# Reading the edits: a minibinder against a bacterial PIG-L family deacetylase

The target is a PIG-L family deacetylase from Bacteria.

Target sequence: MLDYPSKAVKDGSDKRPVEDIVKILRATTPEVVYTHNLTDKHDTHIGVTLKVIEAIRSLPATERPQALYGCEVWRDLDWMVDTDKVAFDCSAHENLQAALLGVFDSQIAGGKRYDLATLGRRRAHATYHASHATDLTTGISFAMDLTPLIDDEERDVADFAQELIRRFASDVAVRIGKLR

Starting design, a 63-residue minibinder: GKKVKHIIIYISDKDSPLANTSISVDSSLVPQLIPALFFASDDDDDDDDARLSVVKVYEDDDS

Predicted complex (target, then binder):
């Protein structure tokens, strides 16, 4: 069980969250781990991702999950070039998704409709993800594939995130350059 | 027995009924869980009500 506050997660020197994540990983040996992404706009979200990466890296390679995904939360991942993002089909059981979001009434009644915003983002991704094609799904959630960071513990986390950004910047520059 | 296939590690509201729980579902349903679990507050990092949480997704492998 985890129960650490935001400040513990944001503290690079606090190893207690990492130690507890390691215990969970050893007890359960999951195939896939999902967490936040490295380009989110909240420090706490990025802090969680860093703790998860550190915990997985401390395991022997044979005990690591096969995949790690950094899911979109506040900052979406639509900005990433299409070959870099992972797309999850969220079309099944749309009413169940709405019901689960409705459980957090305090987050809705406070004047922000995060339930509608979350579902709206998933719906928008389903249409805009592939230009010139008909919709194959009614909802998509994007993720950053963080698996290279747990396959090679020498890979710098900040450099990995910057490479994703550089690929987007390069795509823009190439398009502008060829159209001038 | 049941076998954990997927784990979700995220920040949640401390009063979330889904925080630090185990769910027995087909792993193909994990994408439907992500929008509800990653339901974040609307403010920055100083929310005292936020907690690091885990959801374990089990699949039955009884035969």
């Amino acid at each position: 069980m985890l129960d650490y506050p935001s400040k513990a997660v944001k503290d690079g020197s606090d190893k207690r969250p990492v130690e507890d994540i390691v215990k969970i990983l050893r007890a359960t040996t999951p195939e896939v781990v999902y967490t936040h992404n490295l380009t989110d706009k909240h420090d706490t979200h990025i802090g969680v991702t860093l703790k998860v990466i550190e915990a997985i890296r401390s395991l022997p390679a044979t005990e690591r999950p096969q995949a790690l995904y950094g899911c979109e939360v506040w900052r979406d991942l639509d900005w990433m070039v299409d070959t870099d993002k992972v797309a999850f089909d969220c079309s099944a059981h749309e009413n169940l998704q709405a019901a689960l979001l409705g459980v957090f009434d305090s987050q809705i009644a406070g004047g922000k409709r995060y339930d509608l915003a979350t579902l709206g983002r998933r719906r928008a991704h389903a249409t805009y993800h592939a230009s010139h094609a008909t919709d194959l799904t009614t909802g998509i959630s994007f993720a950053m594939d963080l698996t290279p960071l747990i396959d090679d513990e020498e890979r710098d986390v900040a450099d990995f995130a910057q490479e994703l950004i550089r690929r987007f910047a390069s795509d823009v520059a190439v398009r502008i350059g060829k159209l001038r | 027995g049941k076998k954990v296939k997927h784990i979700i590690i995220y920040i949640s509201d401390k009063d979330s009924p889904l925080a630090n729980t185990s769910i027995s579902v087909d792993s193909s349903l994990v994408p439907q869980l992500i929008p509800a679990l990653f339901f974040a507050s609307d403010d920055d990092d100083d929310d005292d009500d936020a907690r690091l949480s885990v959801v374990k997704v089990y699949e039955d492998d009884d035969s």

Every structure and every binding effect described here is computed, not measured, and any of them could be wrong.

## 1. I7Q, D42Y, D43E and R51Q

Is a mutant carrying I7->Q, D42->Y, D43->E and R51->Q likely to gain or lose affinity for the target? It is predicted to lose some, so the starting design remains the parent. In the parent, binder I7 packs on the target's T28 and P30, and R51 forms a salt bridge with the target's D3. Q7 hydrogen-bonds to T28 and keeps P30, while Q51 barely reaches D3. The lost charge pair may well matter, but four substitutions arrive together and none can be singled out.

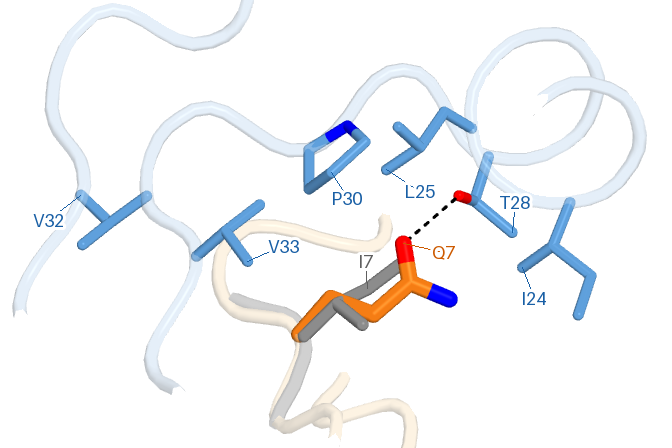
I7->Q in close-up, with the old side chain in gray, the new one in orange and target residues including T28, P30 and V32 in blue. In every panel, a dashed line is a polar contact in that particular model; a bond that most other predictions lack is treated as absent in the text.

## 2. P17N and L52A

What verdict do P17->N and L52->A earn for binding the target? Unfavourable: binding is predicted to go down, and the parent is unchanged. L52 sits on the binder's third strand, packed against the target's L2, Y4, V9 and V48. A52 keeps the backbone hydrogen bonds to D3 and Y4 but loses all of that packing. N17, in a loop, only brushes the target's V103, which P17 had packed on. The likeliest reason is that alanine is too small to fill the greasy site around position 52.

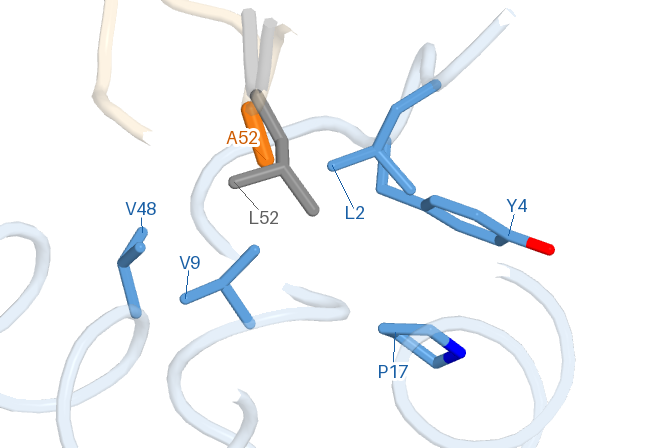
L52->A beside the target's L2, Y4, V9 and V48.

## 3. I7L and P35Q

Does the mutant with I7->L and P35->Q hold on to the target more tightly? Seemingly yes, by prediction, and both substitutions carry forward into a new parent. L7 keeps its backbone bonds to the target's V32 and Y34, still packs on P30, and now also meets I24 and V33. Q35, on the helix, keeps R122 but gives up T118. Leucine is as greasy as isoleucine and seems to suit the oily surroundings here, though the pair was tried together and the credit can't be divided.

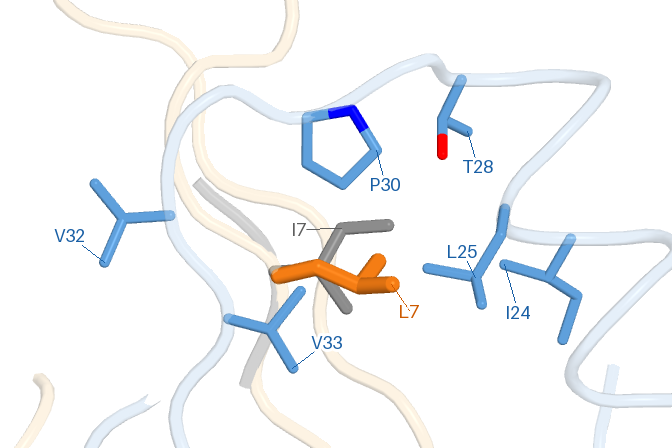
I7->L near the target's I24, P30 and V33.

## 4. V4N, L29Y, R51T and S53I

Do V4->N, L29->Y, R51->T and S53->I damage the interface between this binder and the target? Yes, badly: binding is predicted to suffer a large loss, and the parent stays put. N4 still packs on the target's T28, and Y29 still packs on H93 and L96, just as L29 did. The clearer change is at 51, where threonine drops the salt bridge to D3 and rests on M1 instead. I53 barely meets M1. Losing the charge pair is a plausible reason, but not an isolated one.

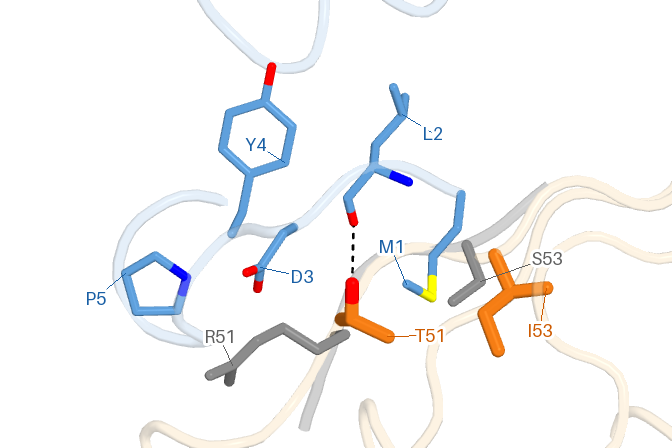
R51->T and S53->I near the target's M1, L2 and D3.

## 5. S16D and D47E

How do S16->D and D47->E affect complex formation with the target? It is predicted to be favoured, and both substitutions join the parent. Both positions are in loops. S16 barely grazes the target's F104, while D16 packs on it. E47 keeps the same light touch on S6 that D47 had, with the same charge on a longer side chain. These contacts shift so little that they don't really explain the gain.

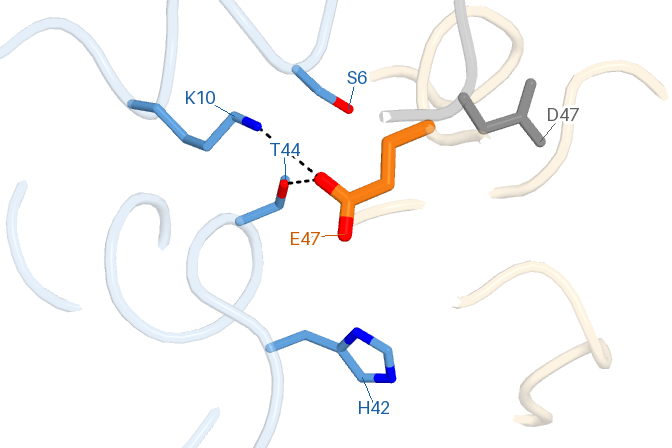
D47->E near the target's S6, K10 and H42.

## 6. N20M and A40L

Is the mutant with N20->M and A40->L likely to gain or lose affinity? The prediction is a loss, so neither substitution is kept. In the parent, N20 packs on the target's M1 and L2, and its side chain hydrogen-bonds to the backbone of L2. M20 still packs on L2 but cannot make that bond. L40, on the helix, gains packing on F104, which evidently doesn't make up the difference. The missing polar contact at 20 may contribute.

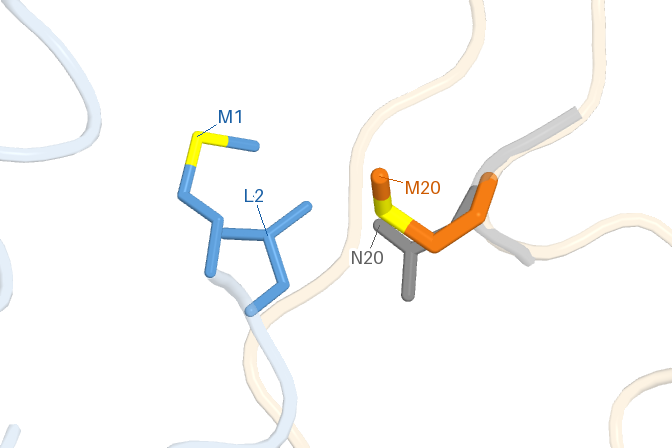
N20->M beside the target's M1 and L2.

## 7. L52K and S53T

What is the verdict on L52->K and S53->T? Strongly unfavourable: binding is predicted to drop a long way, and the parent stands. K52 forms a salt bridge with the target's D3 but abandons L2, Y4, V9 and V48, along with the backbone bonds to D3 and Y4. T53 only grazes the target, much as S53 did. A charged side chain is probably a poor replacement for a greasy one in this spot, even with an acid close enough to pair with.

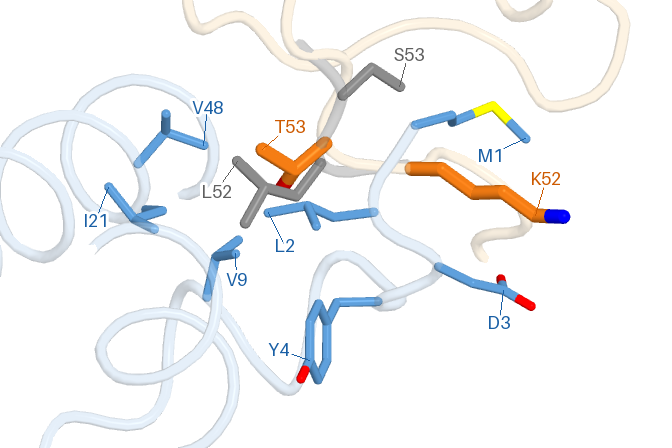
L52->K and S53->T near the target's D3, Y4, V9 and V48.

## 8. N20A and Q32N

Does the mutant with N20->A and Q32->N grip the target more tightly? Seemingly not; its grip is predicted to loosen, and the parent is retained. A20 barely touches M1 and loses both the packing on L2 and the bond to its backbone. On the helix, Q32's side chain bonds to the backbones of the target's C90 and A92; N32 gives those up for a bond to R122, still packing on C90 and Q97. The shrunken contact at 20 is one possible reason, though the two changes can't be separated.

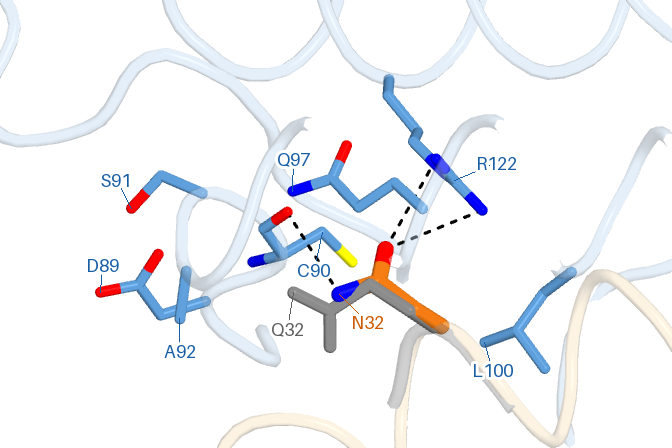
Q32->N among the target's C90, A92, Q97 and R122.

## 9. I11M and D44E

Would I11->M and D44->E damage the interface? No, binding is predicted to hold at about the same level, and the parent is left as it was. M11 keeps its backbone bond to the target's H36 and its packing on T44, and adds S6, H45 and V48. Meanwhile E44 barely touches H42, which D44 had both packed on and hydrogen-bonded. Contacts gained at one position and lost at the other may roughly cancel.

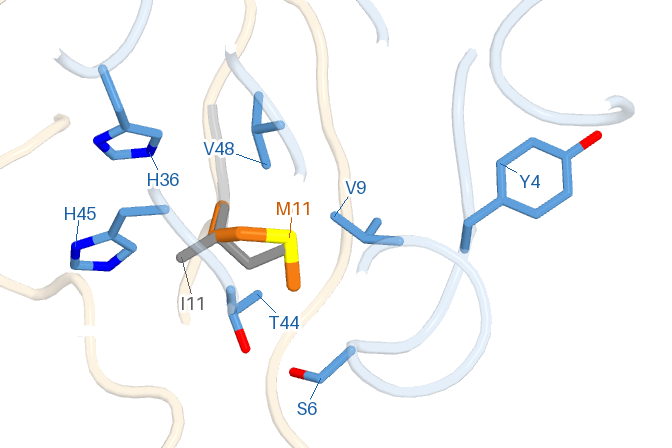
I11->M near the target's H36, T44, H45 and V48.

## 10. L18V, Q35Y, R51L and L52Y

What do L18->V, Q35->Y, R51->L and L52->Y do to complex formation? It is predicted to be strongly disfavoured, and the parent doesn't change. Contacts are plentiful: V18 packs on the target's F104, Y35 spreads over C90, L101 and R122, and Y52 meets L2, V9, I21 and V48. Yet Y52 loses the backbone bonds to D3 and Y4, and L51 loses the salt bridge to D3. Tyrosine may simply be too bulky at 52, but with four changes that remains a guess.

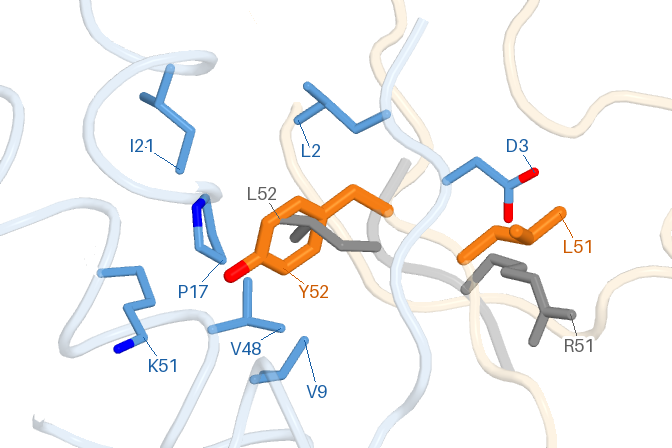
L52->Y and R51->L near the target's L2, D3, V9 and V48.

## 11. A50Q and S53D

Is a mutant with A50->Q and S53->D likely to gain or lose affinity? It is predicted to lose affinity, so the parent carries on without them. Q50 makes a new hydrogen bond to the target's S6, where A50 made only faint contact. D53 barely touches L2, as S53 did. Elsewhere, the binder's N20 loses its bond to the backbone of L2, while D43 gains one to H42. These contacts offer no clear reason for the loss.

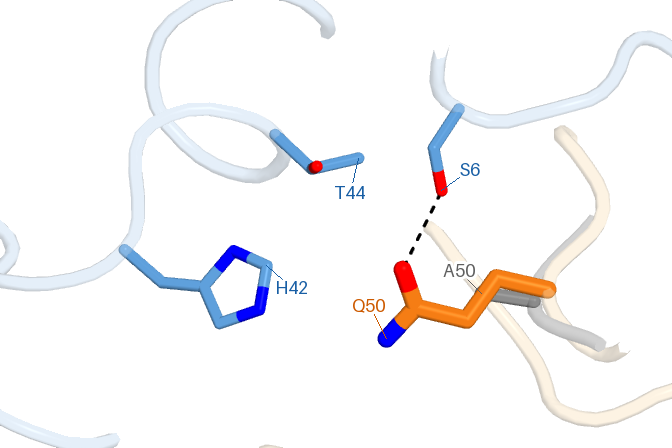
A50->Q near the target's S6 and H42.

## 12. K5A and I9V

What verdict do K5->A and I9->V get? Very unfavourable: binding is predicted to fall steeply, and the parent is kept. In the parent, K5 packs on the target's E31 and pairs backbone to backbone with E31 and V32. I9 packs on I21 and V52 and bonds through its backbone to Y34 and T35. The mutant's placement on the target can't be modelled with confidence, so there are no new contacts to compare. Both new side chains are smaller, which may weaken this strand.

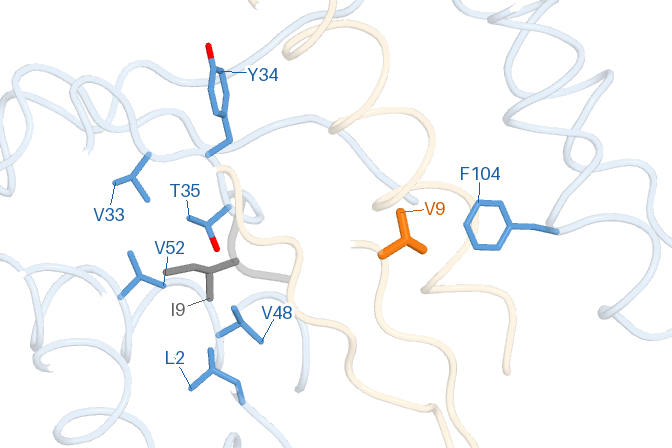
I9->V laid onto the parent's pose, near the target's V33, Y34 and V52.

## 13. L29K and S41A

Does the mutant with L29->K and S41->A hold on more tightly? Seemingly not; its grip is predicted to stay similar, and the parent is unchanged. K29 packs on the target's H93 and L96 just as L29 does, and A41's backbone picks up a bond to H45. Against that, neighbouring V30, P31 and Q32 lose their packing on Y34, F88 and C90. Lysine's long carbon chain may be enough to preserve the contact at 29.

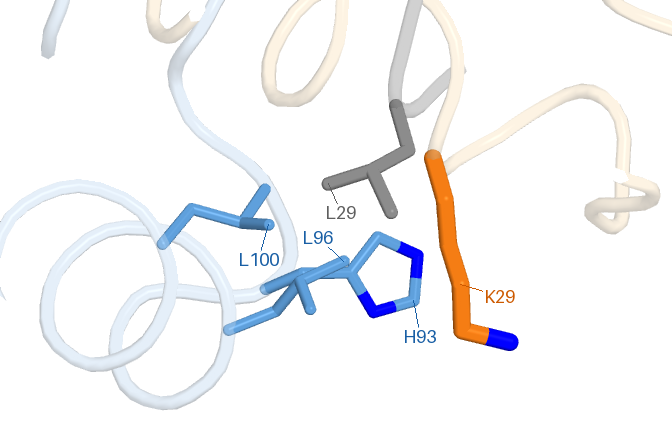
L29->K near the target's H93 and L96.

## 14. L7K, N20V, P31A and K56R

Would L7->K, N20->V, P31->A and K56->R harm the interface? Yes, binding is predicted to suffer severely, and all four are dropped. The parent's L7 packs on the target's I24 and P30, N20 on M1 and L2, P31 on F88, and K56 on T28. The model can't settle on a reliable pose for the mutant, so its own contacts are unknown. A charge at position 7, among greasy neighbours, is a reasonable suspect.

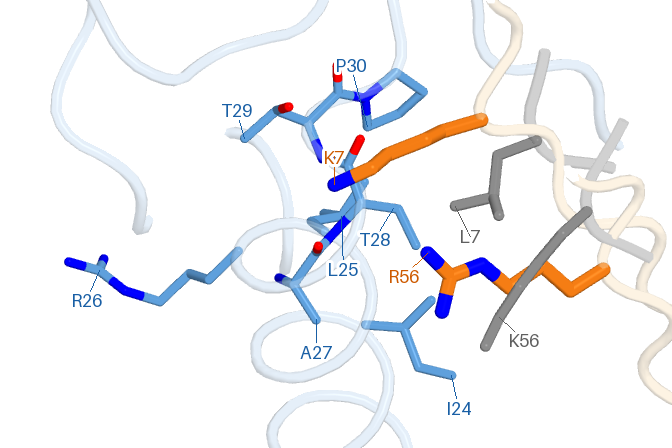
L7->K and K56->R laid onto the parent's pose, near the target's I24, T28 and P30.

## 15. I11M, Q32P, A40D and A50L

How do I11->M, Q32->P, A40->D and A50->L affect complex formation? It is predicted to be favoured, and all four enter the parent. M11 adds H45 and V48 to its packing on the target's T44. P32 gives up the side-chain bonds to C90 and A92, but packs on R122 and bonds to it through its backbone. D40 now packs on F104, and L50 still makes only light contact. N20 loses its bond to L2. Extra greasy contact from M11 may help, although I11->M changed little in its earlier trial.

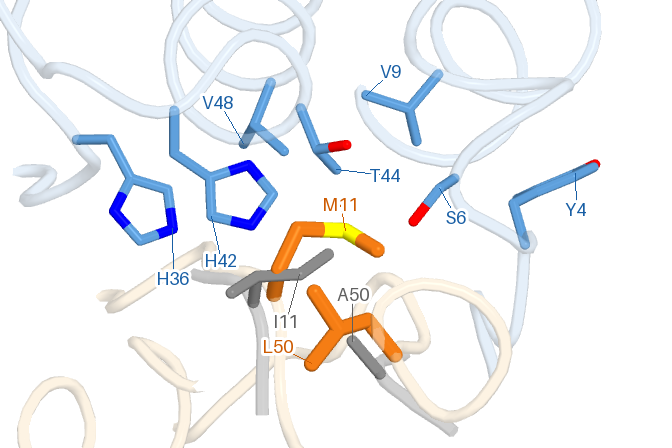
I11->M and A50->L near the target's S6, H42, T44 and V48.

## 16. L7N, L29Q, A36Q and D44E

Is a mutant with L7->N, L29->Q, A36->Q and D44->E likely to gain or lose affinity? A large loss is predicted, and the parent stays. N7 bonds to the target's T28 and keeps P30, but no longer packs on I24. Q29 keeps H93 and loses L96. Q36 holds its packing and adds a bond to the backbone of L101, while E44 loses its faint touch on H42. Swapping greasy side chains for polar ones at 7 and 29 is a likely, unproven cause.

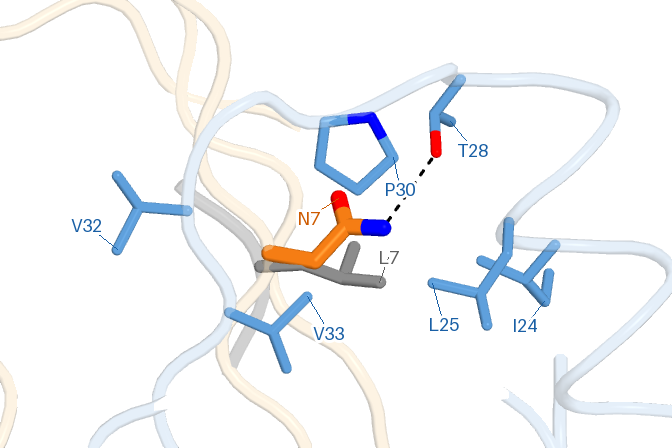
L7->N near the target's I24, T28 and P30.

## 17. K5N, D26R, L29Y and D42W

What is the verdict on K5->N, D26->R, L29->Y and D42->W? Neutral: binding is predicted to be flat, and the parent goes on unaltered. N5 drops its packing on the target's E31 but keeps the backbone bonds to E31 and V32. Y29 packs on H93 and L96 as L29 did, and W42 adds H42 to the existing contact with W74. R26 has no steady contact. L18 loses V103 and F104, so gains and losses may balance.

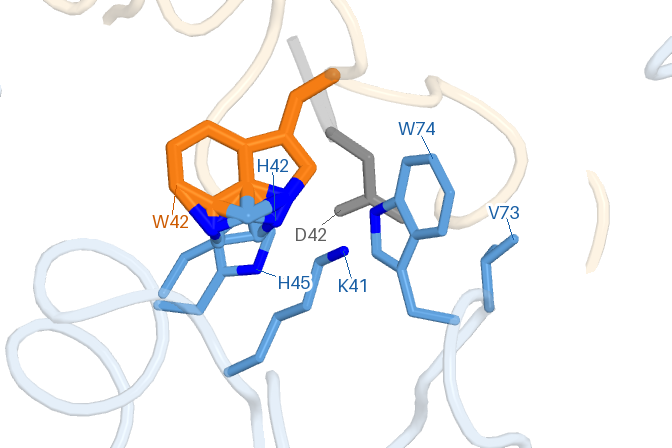
D42->W near the target's H42 and W74.

## 18. K3R, K5L, P17L and L52Y

Does a mutant with K3->R, K5->L, P17->L and L52->Y hold the target more tightly? Seemingly not; its grip is predicted to loosen greatly, and the parent survives. There, K3 forms a salt bridge with the target's E31, K5 packs on the same residue, P17 meets V103 and F104, and L52 fills its greasy site. No trustworthy pose emerges for the mutant, so the cause can't be read from contacts. Tyrosine's bulk at 52 is again a possibility.

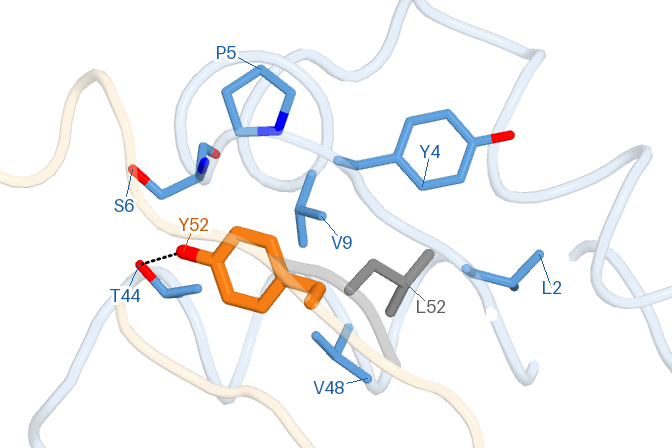
L52->Y near the target's L2, Y4, V9 and V48.

## The best design, and what this target wants

The overall best is the mutant from trial 15, predicted to bind far better than the start. It carries I7->L, I11->M, S16->D, Q32->P, P35->Q, A40->D, D47->E and A50->L.

Final design: GKKVKHLIIYMSDKDDPLANTSISVDSSLVPPLIQALFFDSDDDDDEDDLRLSVVKVYEDDDS

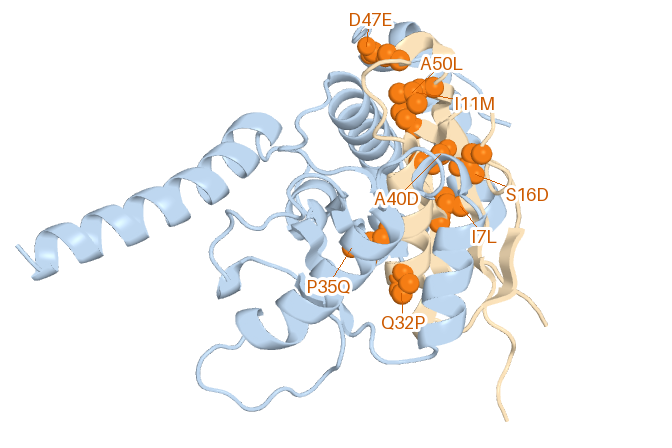
The whole final complex, with the target in pale blue, the binder in pale orange and the side chains that differ from the start as orange spheres.

The predictions favor a greasy first strand running along the target's V32 to H36. Position 7 wants a large aliphatic side chain, with leucine the best seen; glutamine, lysine and asparagine all appear in losing mutants. Position 11 accepts methionine. At position 5, asparagine is tolerated.

Position 52 asks for leucine, to fill the site formed by the target's L2, Y4, V9 and V48. Alanine, lysine and tyrosine all come with losses, and lysine is the most telling, since its only companion change barely altered any contact. Next door, an arginine at 51 to face D3 looks worth keeping, though its replacements were never tested alone. Serine at 53 is also the safer choice, with the same caveat.

On the helix, position 29 seems to tolerate lysine or tyrosine against H93 and L96, though tyrosine also sits in one losing mutant. Proline at 32 and glutamine at 35 belong to improved mutants, but their individual shares are unknown. The same is true of the acids at 16, 40 and 47. N20 is best left alone: methionine, alanine and valine all came with losses, even though the final design does without its bond to L2.

What to avoid, then, is polarity or charge at 7, and anything but leucine at 52. A new hydrogen bond or salt bridge is no guarantee either: several losing mutants gained one while giving up greasy packing.